Student: The target is glutaredoxin: MNTNKYIEDLIKNYPILLFIKGSKAMPMCGFSMTVINVFNLMKVPYSTYNVLENEEVRQGIKNYSNWPTIPQVYINKEFIGGADIIVNMYETGELQEKVEKALAN

The starting nanobody is: QVQLVESGGGLVQAGDSLRLSCAASGRTDSIIWLGWFRQAPGKERERVASIMTSSGGTDYADSVKGRFTISRDNAKRTLYLQMNTLKPEDTAVYYCAAVSSGSGPYWGQGTQVTVSS

Here is the predicted structure of the unmutated complex.
Amino acid sequence: MNTNKYIEDLIKNYPILLFIKGSKAMPMCGFSMTVINVFNLMKVPYSTYNVLENEEVRQGIKNYSNWPTIPQVYINKEFIGGADIIVNMYETGELQEKVEKALAN
Amino acid sequence: QVQLVESGGGLVQAGDSLRLSCAASGRTDSIIWLGWFRQAPGKERERVASIMTSSGGTDYADSVKGRFTISRDNAKRTLYLQMNTLKPEDTAVYYCAAVSSGSGPYWGQGTQVTVSS
């Protein structure tokens, strides 16, 4: 499997995609829990990928984004950031604007 | 650095109400969100409800929407889960959870809720 191609296909197919540790129902680390909680508060549809189920993807997504940690948030194919960036964008209203634009397409 | 202790579980009949409490102690000022999770026999632990401390915003799992209410009392440093119209499928150990900036998750030891038909 070409990991880069697989990651690109995931990002293309889901308008809002969160690479997290764990699932929506049970995020496994505090940073992943934080990102999930923010998106739940916005009451929008979003998708998750549990990197704990695929080590090749877990390492591949870090190279793909040039970002060393999980979670990683993708909106409309764009890498937005991790937990700290997402919280800040939520508090400023910028995240809500990006999400709204992504879902309008 | 955060200790959580749940209480309020028990054996109840289907249709009954029950209120769970979670007392928080230690370095509670840095908590960014709190939540309730549950684990039924033979199943994975799952999120039930959450509250973000900055906004007070809440969210619920679909299975409990309209029946459960999360709330907090900052003065008492206590998180609550009001559970109404309980069903046998709500039977589980309920855990309180907290995430602080730079640390966590922190978990309580859990409280058993058993709903008989």

Tutor: All structures and binding effects here are computed, not measured.

Student: Numbering sequentially along each chain, what does M52F in CDR2 do?

Tutor: Predicted binding is much weaker. Met52 rests against the target's Leu41, whereas the variant has no reliable pose. A rigid ring may fit less easily than flexible methionine.

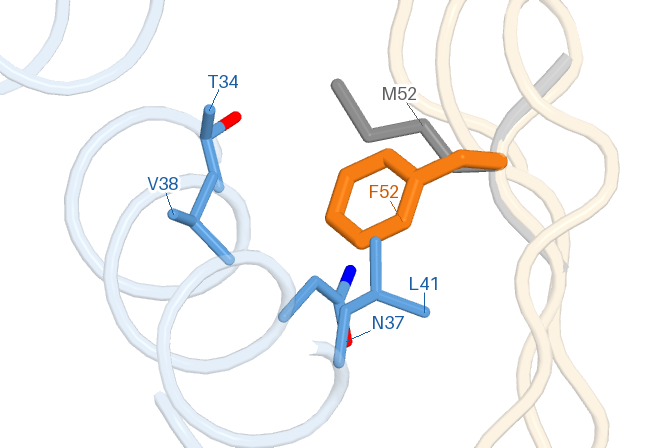
M52F overlaid on the earlier pose, with the old side chain gray, the new one orange, and target Thr34, Asn37, Val38 and Leu41 blue. These views use one predicted model apiece and draw its polar contacts as dashes; the text counts only contacts that most of the models share.

Student: What about S54K, also in CDR2?

Tutor: It is expected to enhance affinity. Serine only grazes the target's Glu91, while the longer, positive lysine lies against it and forms a salt bridge. That apparently outweighs losing the backbone hydrogen bond from framework Arg47 to target Ala25. This becomes the running best.

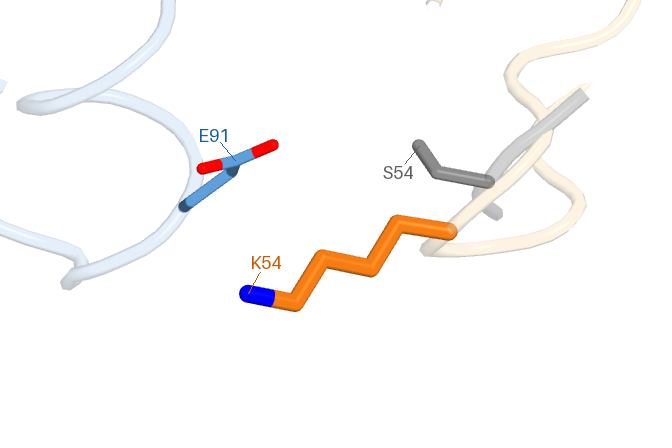
S54K with target Glu91.

Student: And T58A, further along CDR2?

Tutor: That is predicted to be strongly deleterious, with no dependable pose. Thr58 hydrogen-bonds to target Lys43 through its backbone, which alanine shares, so the contact doesn't explain the loss.

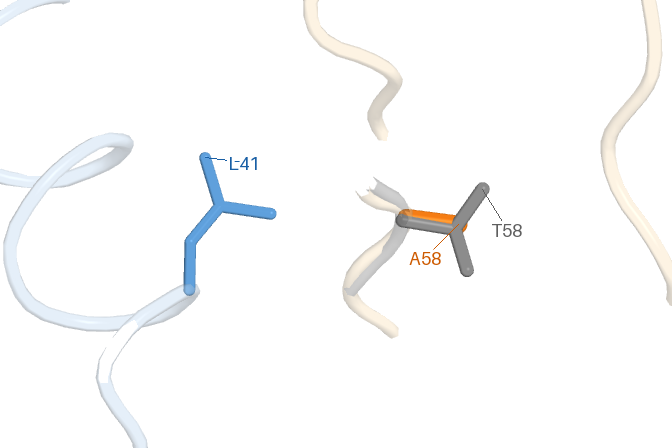
T58A overlaid on the earlier pose, with target Leu41.

Student: What happens with T58W?

Tutor: Predicted binding is far weaker again. The pose becomes uncertain, and the bond to target Lys43 with it. Tryptophan may be too bulky here.

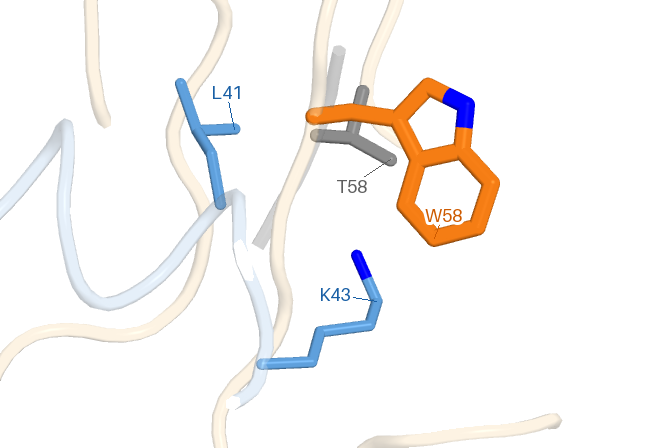
T58W with target Leu41 and Lys43.

Student: How does P105V in CDR3 fare?

Tutor: It is computed to be favorable and joins the running best. Valine, like proline, sits against the target's hydrophobic Met33. Binder Ile32 and Ser103 gain contact with target Thr34 and Phe31 respectively, while binder Trp107 leaves Met33. Removing proline's backbone constraint may let the loop settle differently.

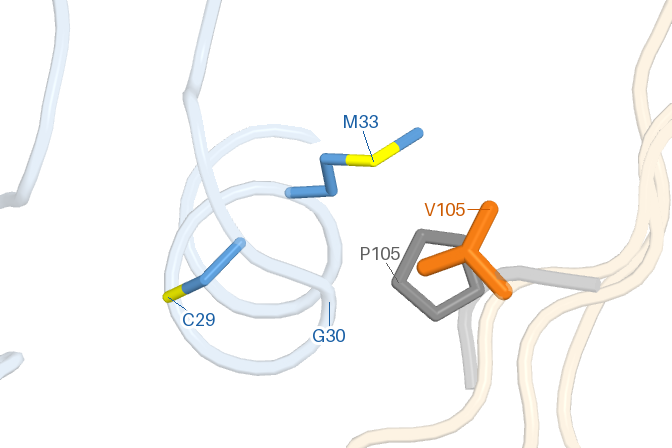
P105V with target Cys29, Gly30 and Met33.

Student: What about S103K in that loop?

Tutor: It is expected to reduce affinity sharply. Serine lies against target Phe31, but lysine finds no lasting partner and the nanobody binds in a different pose. The contacts don't reveal why.

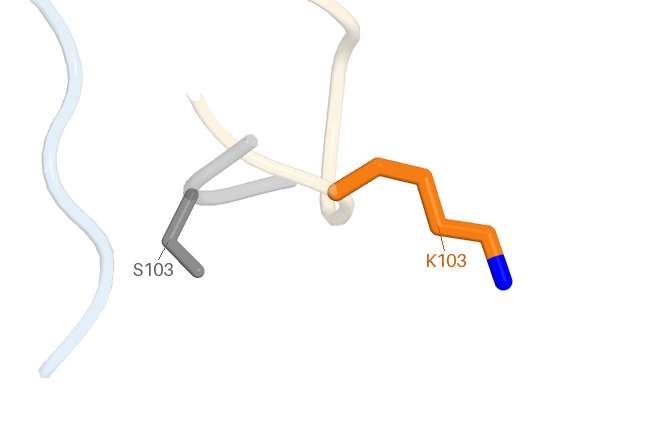
S103K, with the old binder overlaid on the new pose and no target residue close enough to draw.

Student: And D59E in CDR2?

Tutor: It is computed to be very unfavorable, leaving no trustworthy pose. Asp59 touches target Asn40 and Leu41 and forms a salt bridge with Lys43. Glutamate keeps the charge but is one carbon longer, so reach probably matters.

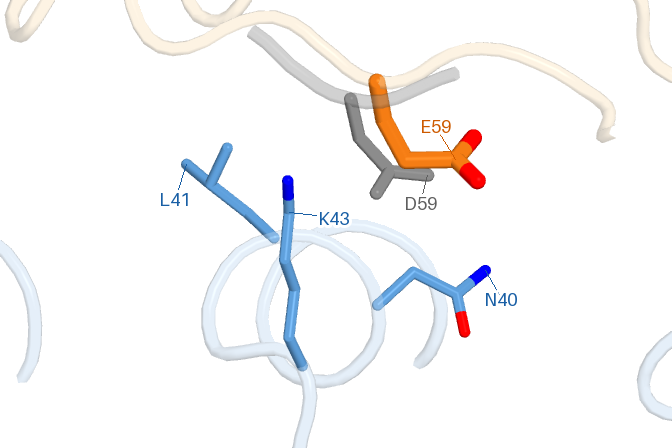
D59E with target Asn40, Leu41 and Lys43.

Student: What does W33F in CDR1 do?

Tutor: Predicted binding is stronger, giving a new running best. Tryptophan contacts target Met33, Thr34 and Asn37, hydrogen-bonding to Thr34. Phenylalanine keeps Asn37 and meets Val38 and Leu41, a hydrophobic patch that plausibly suits its nonpolar ring.

Framework Phe37 and Arg45 also gain contact with target Met26, and Arg47 recovers its bond to Ala25. Binder Ser50 loses its hydrogen bond to target Asn37, and Asp59 its contact with Leu41.

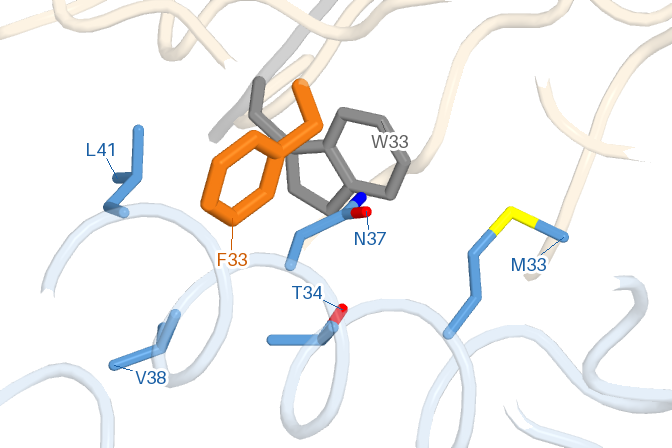
W33F with target Met33, Thr34, Asn37, Val38 and Leu41.

Student: What if T53V and T58A come together in CDR2?

Tutor: The pair is predicted to be beneficial, and both carry forward. Binder position 53 has no persistent target contact before or after, and Ala58 keeps the backbone bond to target Lys43. The contacts don't explain the gain, and this variant alone can't assign credit. Since T58A was deleterious earlier, its effect seems to depend on the surrounding sequence.

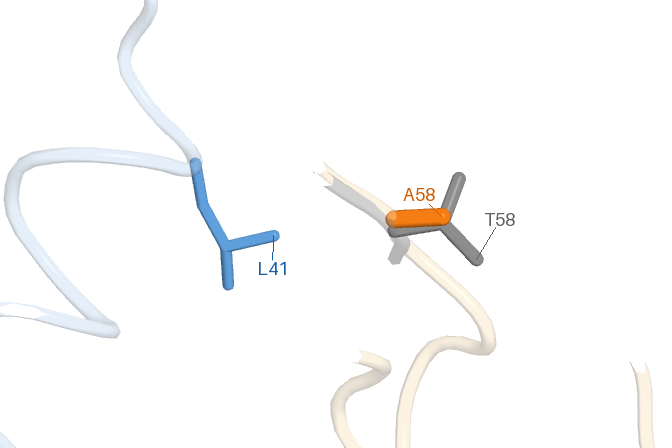
T58A with target Leu41.

Student: Back in CDR1, what about F33V?

Tutor: Predicted binding is much weaker, and no pose is convincing. Valine is hydrophobic but probably too short to span target Asn37, Val38 and Leu41 as the ring does.

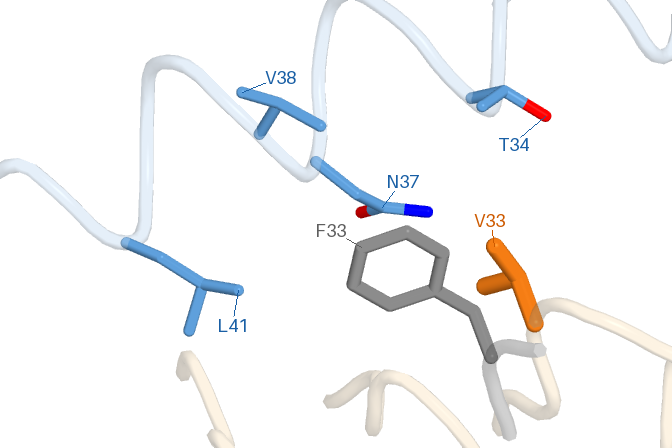
F33V with target Thr34, Asn37, Val38 and Leu41.

Student: How does M52F behave in this background?

Tutor: It is expected to reduce affinity. Methionine now touches target Leu41 and Tyr90, and phenylalanine keeps both and adds Glu91. More contact need not mean a better fit: a rigid, nonpolar ring may sit awkwardly beside that carboxylate.

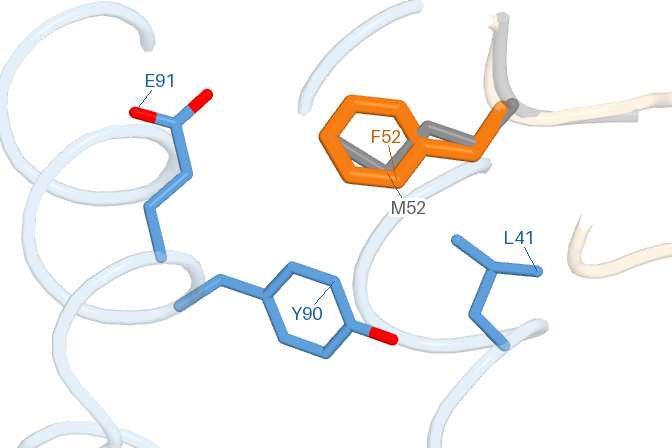
M52F with target Leu41, Tyr90 and Glu91.

Student: And S50R in CDR2?

Tutor: It is computed to be highly unfavorable. Serine just brushes target Asn37, and with arginine the nanobody has no reliable placement. There may be no room for a long, charged side chain against this helix.

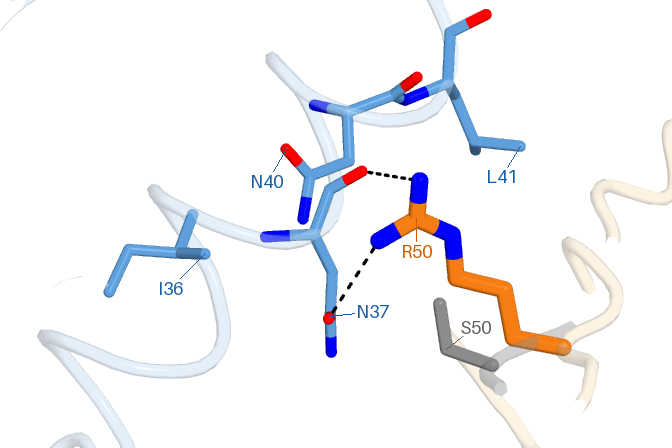
S50R with target Ile36, Asn37, Asn40 and Leu41.

Student: What does F33L give?

Tutor: A large drop in predicted affinity. Leucine touches target Met33 and Asn37 but gives up Val38 and Leu41. Binder Met52 trades target Leu41 and Tyr90 for Asn37, and Ala58 loses its bond to Lys43. Binder Ser50 regains its hydrogen bond to Asn37 and Lys54 rests against Glu91, without making up the loss. The ring seems to help position CDR2 as well.

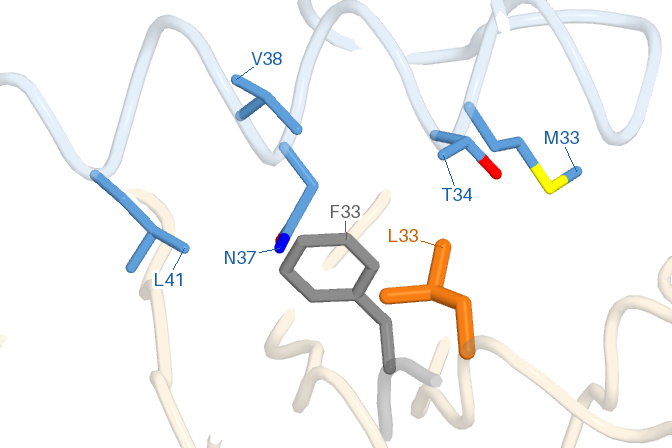
F33L with target Met33, Thr34, Asn37, Val38 and Leu41.

Student: What about reverting with A58T?

Tutor: That is predicted to be neutral, so Ala58 stays. Both residues make the backbone bond to target Lys43. This suggests the paired gain came mainly from T53V, perhaps through the loop's shape.

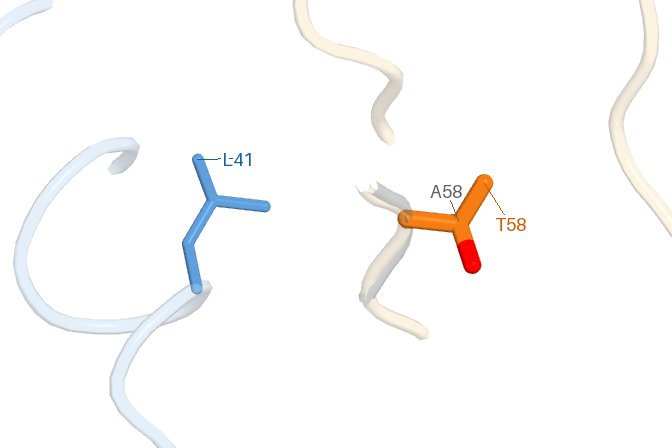
A58T with target Leu41.

Student: And I32L with F33D in CDR1?

Tutor: Together they are predicted to be severely deleterious, with no credible pose. Ile32 only skims target Thr34, while Phe33 covers Asn37, Val38 and Leu41. A charge on that largely hydrophobic patch is a likely cause, but the substitutions can't be separated.

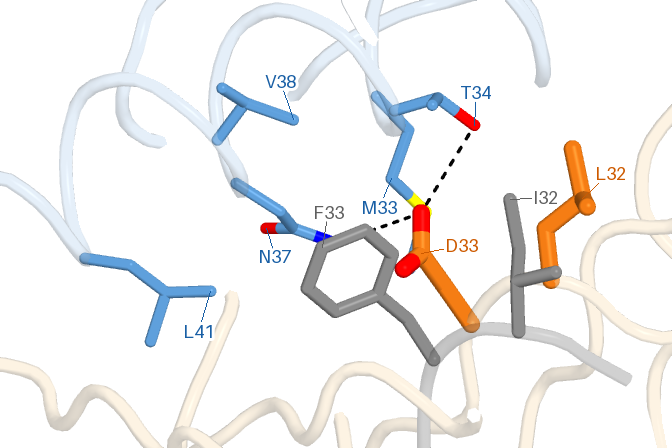
I32L and F33D with target Met33, Thr34, Asn37, Val38 and Leu41.

Student: What happens with G57L in CDR2?

Tutor: Predicted binding is about the same, so glycine remains. It grazes target Leu41, and leucine only brushes Leu41 and Tyr90, probably too lightly to matter.

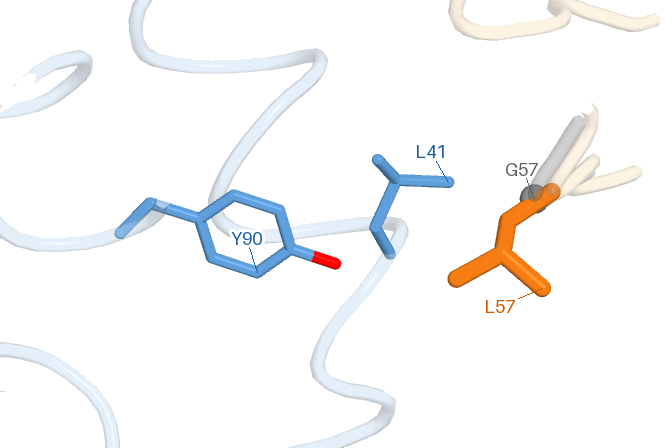
G57L with target Leu41 and Tyr90.

Student: And D59K?

Tutor: It is expected to reduce affinity greatly, and the pose becomes unreliable. Aspartate touches target Asn40 and pairs with Lys43. Lysine cannot make that salt bridge and would presumably repel Lys43.

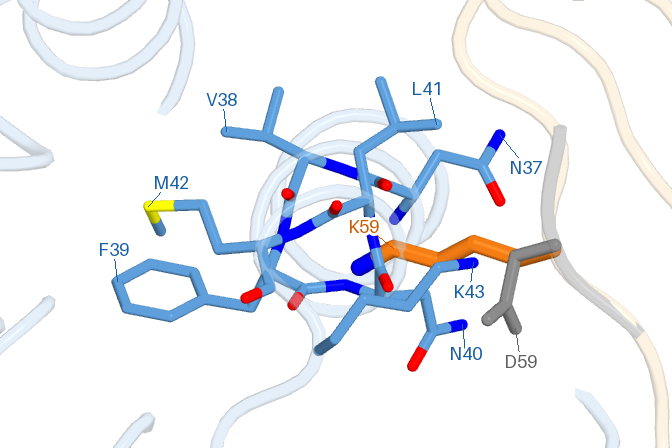
D59K overlaid on the earlier pose, with target Asn37 through Lys43.

Student: What about S103R in CDR3?

Tutor: It is computed to be neutral and isn't kept. Arginine lies against target Phe31, as serine does. So a long, positive side chain can be tolerated here, and lysine's earlier loss may reflect its different background or shape.

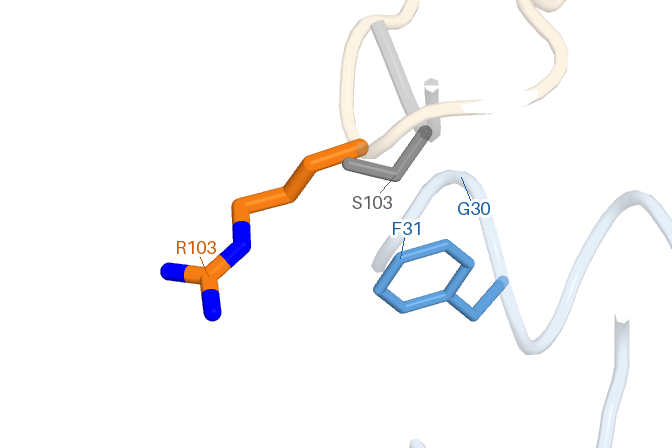
S103R with target Gly30 and Phe31.

Student: Which design is best overall?

Tutor: The one carrying W33F, T53V, S54K, T58A and P105V, with a confidently modelled interface and much stronger predicted binding than the start: QVQLVESGGGLVQAGDSLRLSCAASGRTDSIIFLGWFRQAPGKERERVASIMVKSGGADYADSVKGRFTISRDNAKRTLYLQMNTLKPEDTAVYYCAAVSSGSGVYWGQGTQVTVSS

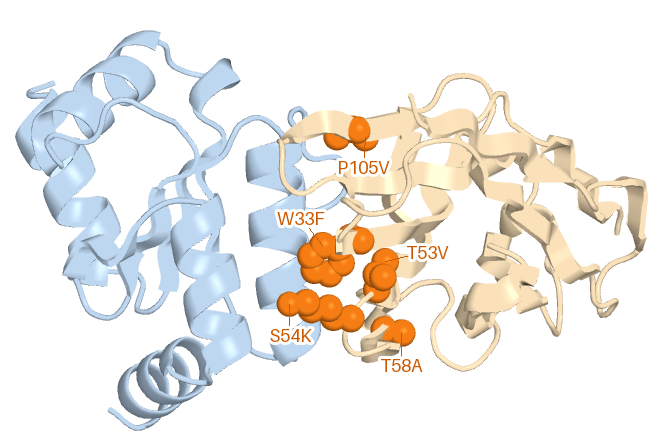
The final complex, with the target pale blue, the binder pale orange and the changed side chains as orange spheres.

Student: What does this target want from a binder?

Tutor: The predictions favor hydrophobic cover for its helical face. Binder Phe33 spans target Asn37, Val38 and Leu41, and flexible Met52 meets Leu41 and Tyr90. In CDR3, Val99 and Val105 cover target Met33 and Ser103 touches Phe31. Framework Phe37, Arg45 and Trp107 gather around target Met26.

They also favor matched charges, with binder Lys54 for target Glu91 and the short Asp59 for Lys43. Backbone hydrogen bonds join binder Arg47 to target Ala25 and position 58 to Lys43. Alanine or threonine serves at 58 in the final background, and Val53 seems to help indirectly.

On the binder, they argue against smaller aliphatic residues at 33 and probably a charge there, phenylalanine at 52, arginine at 50, tryptophan at 58, and a longer or positive side chain at 59. Lysine at 103 is also unfavorable in the one background tried.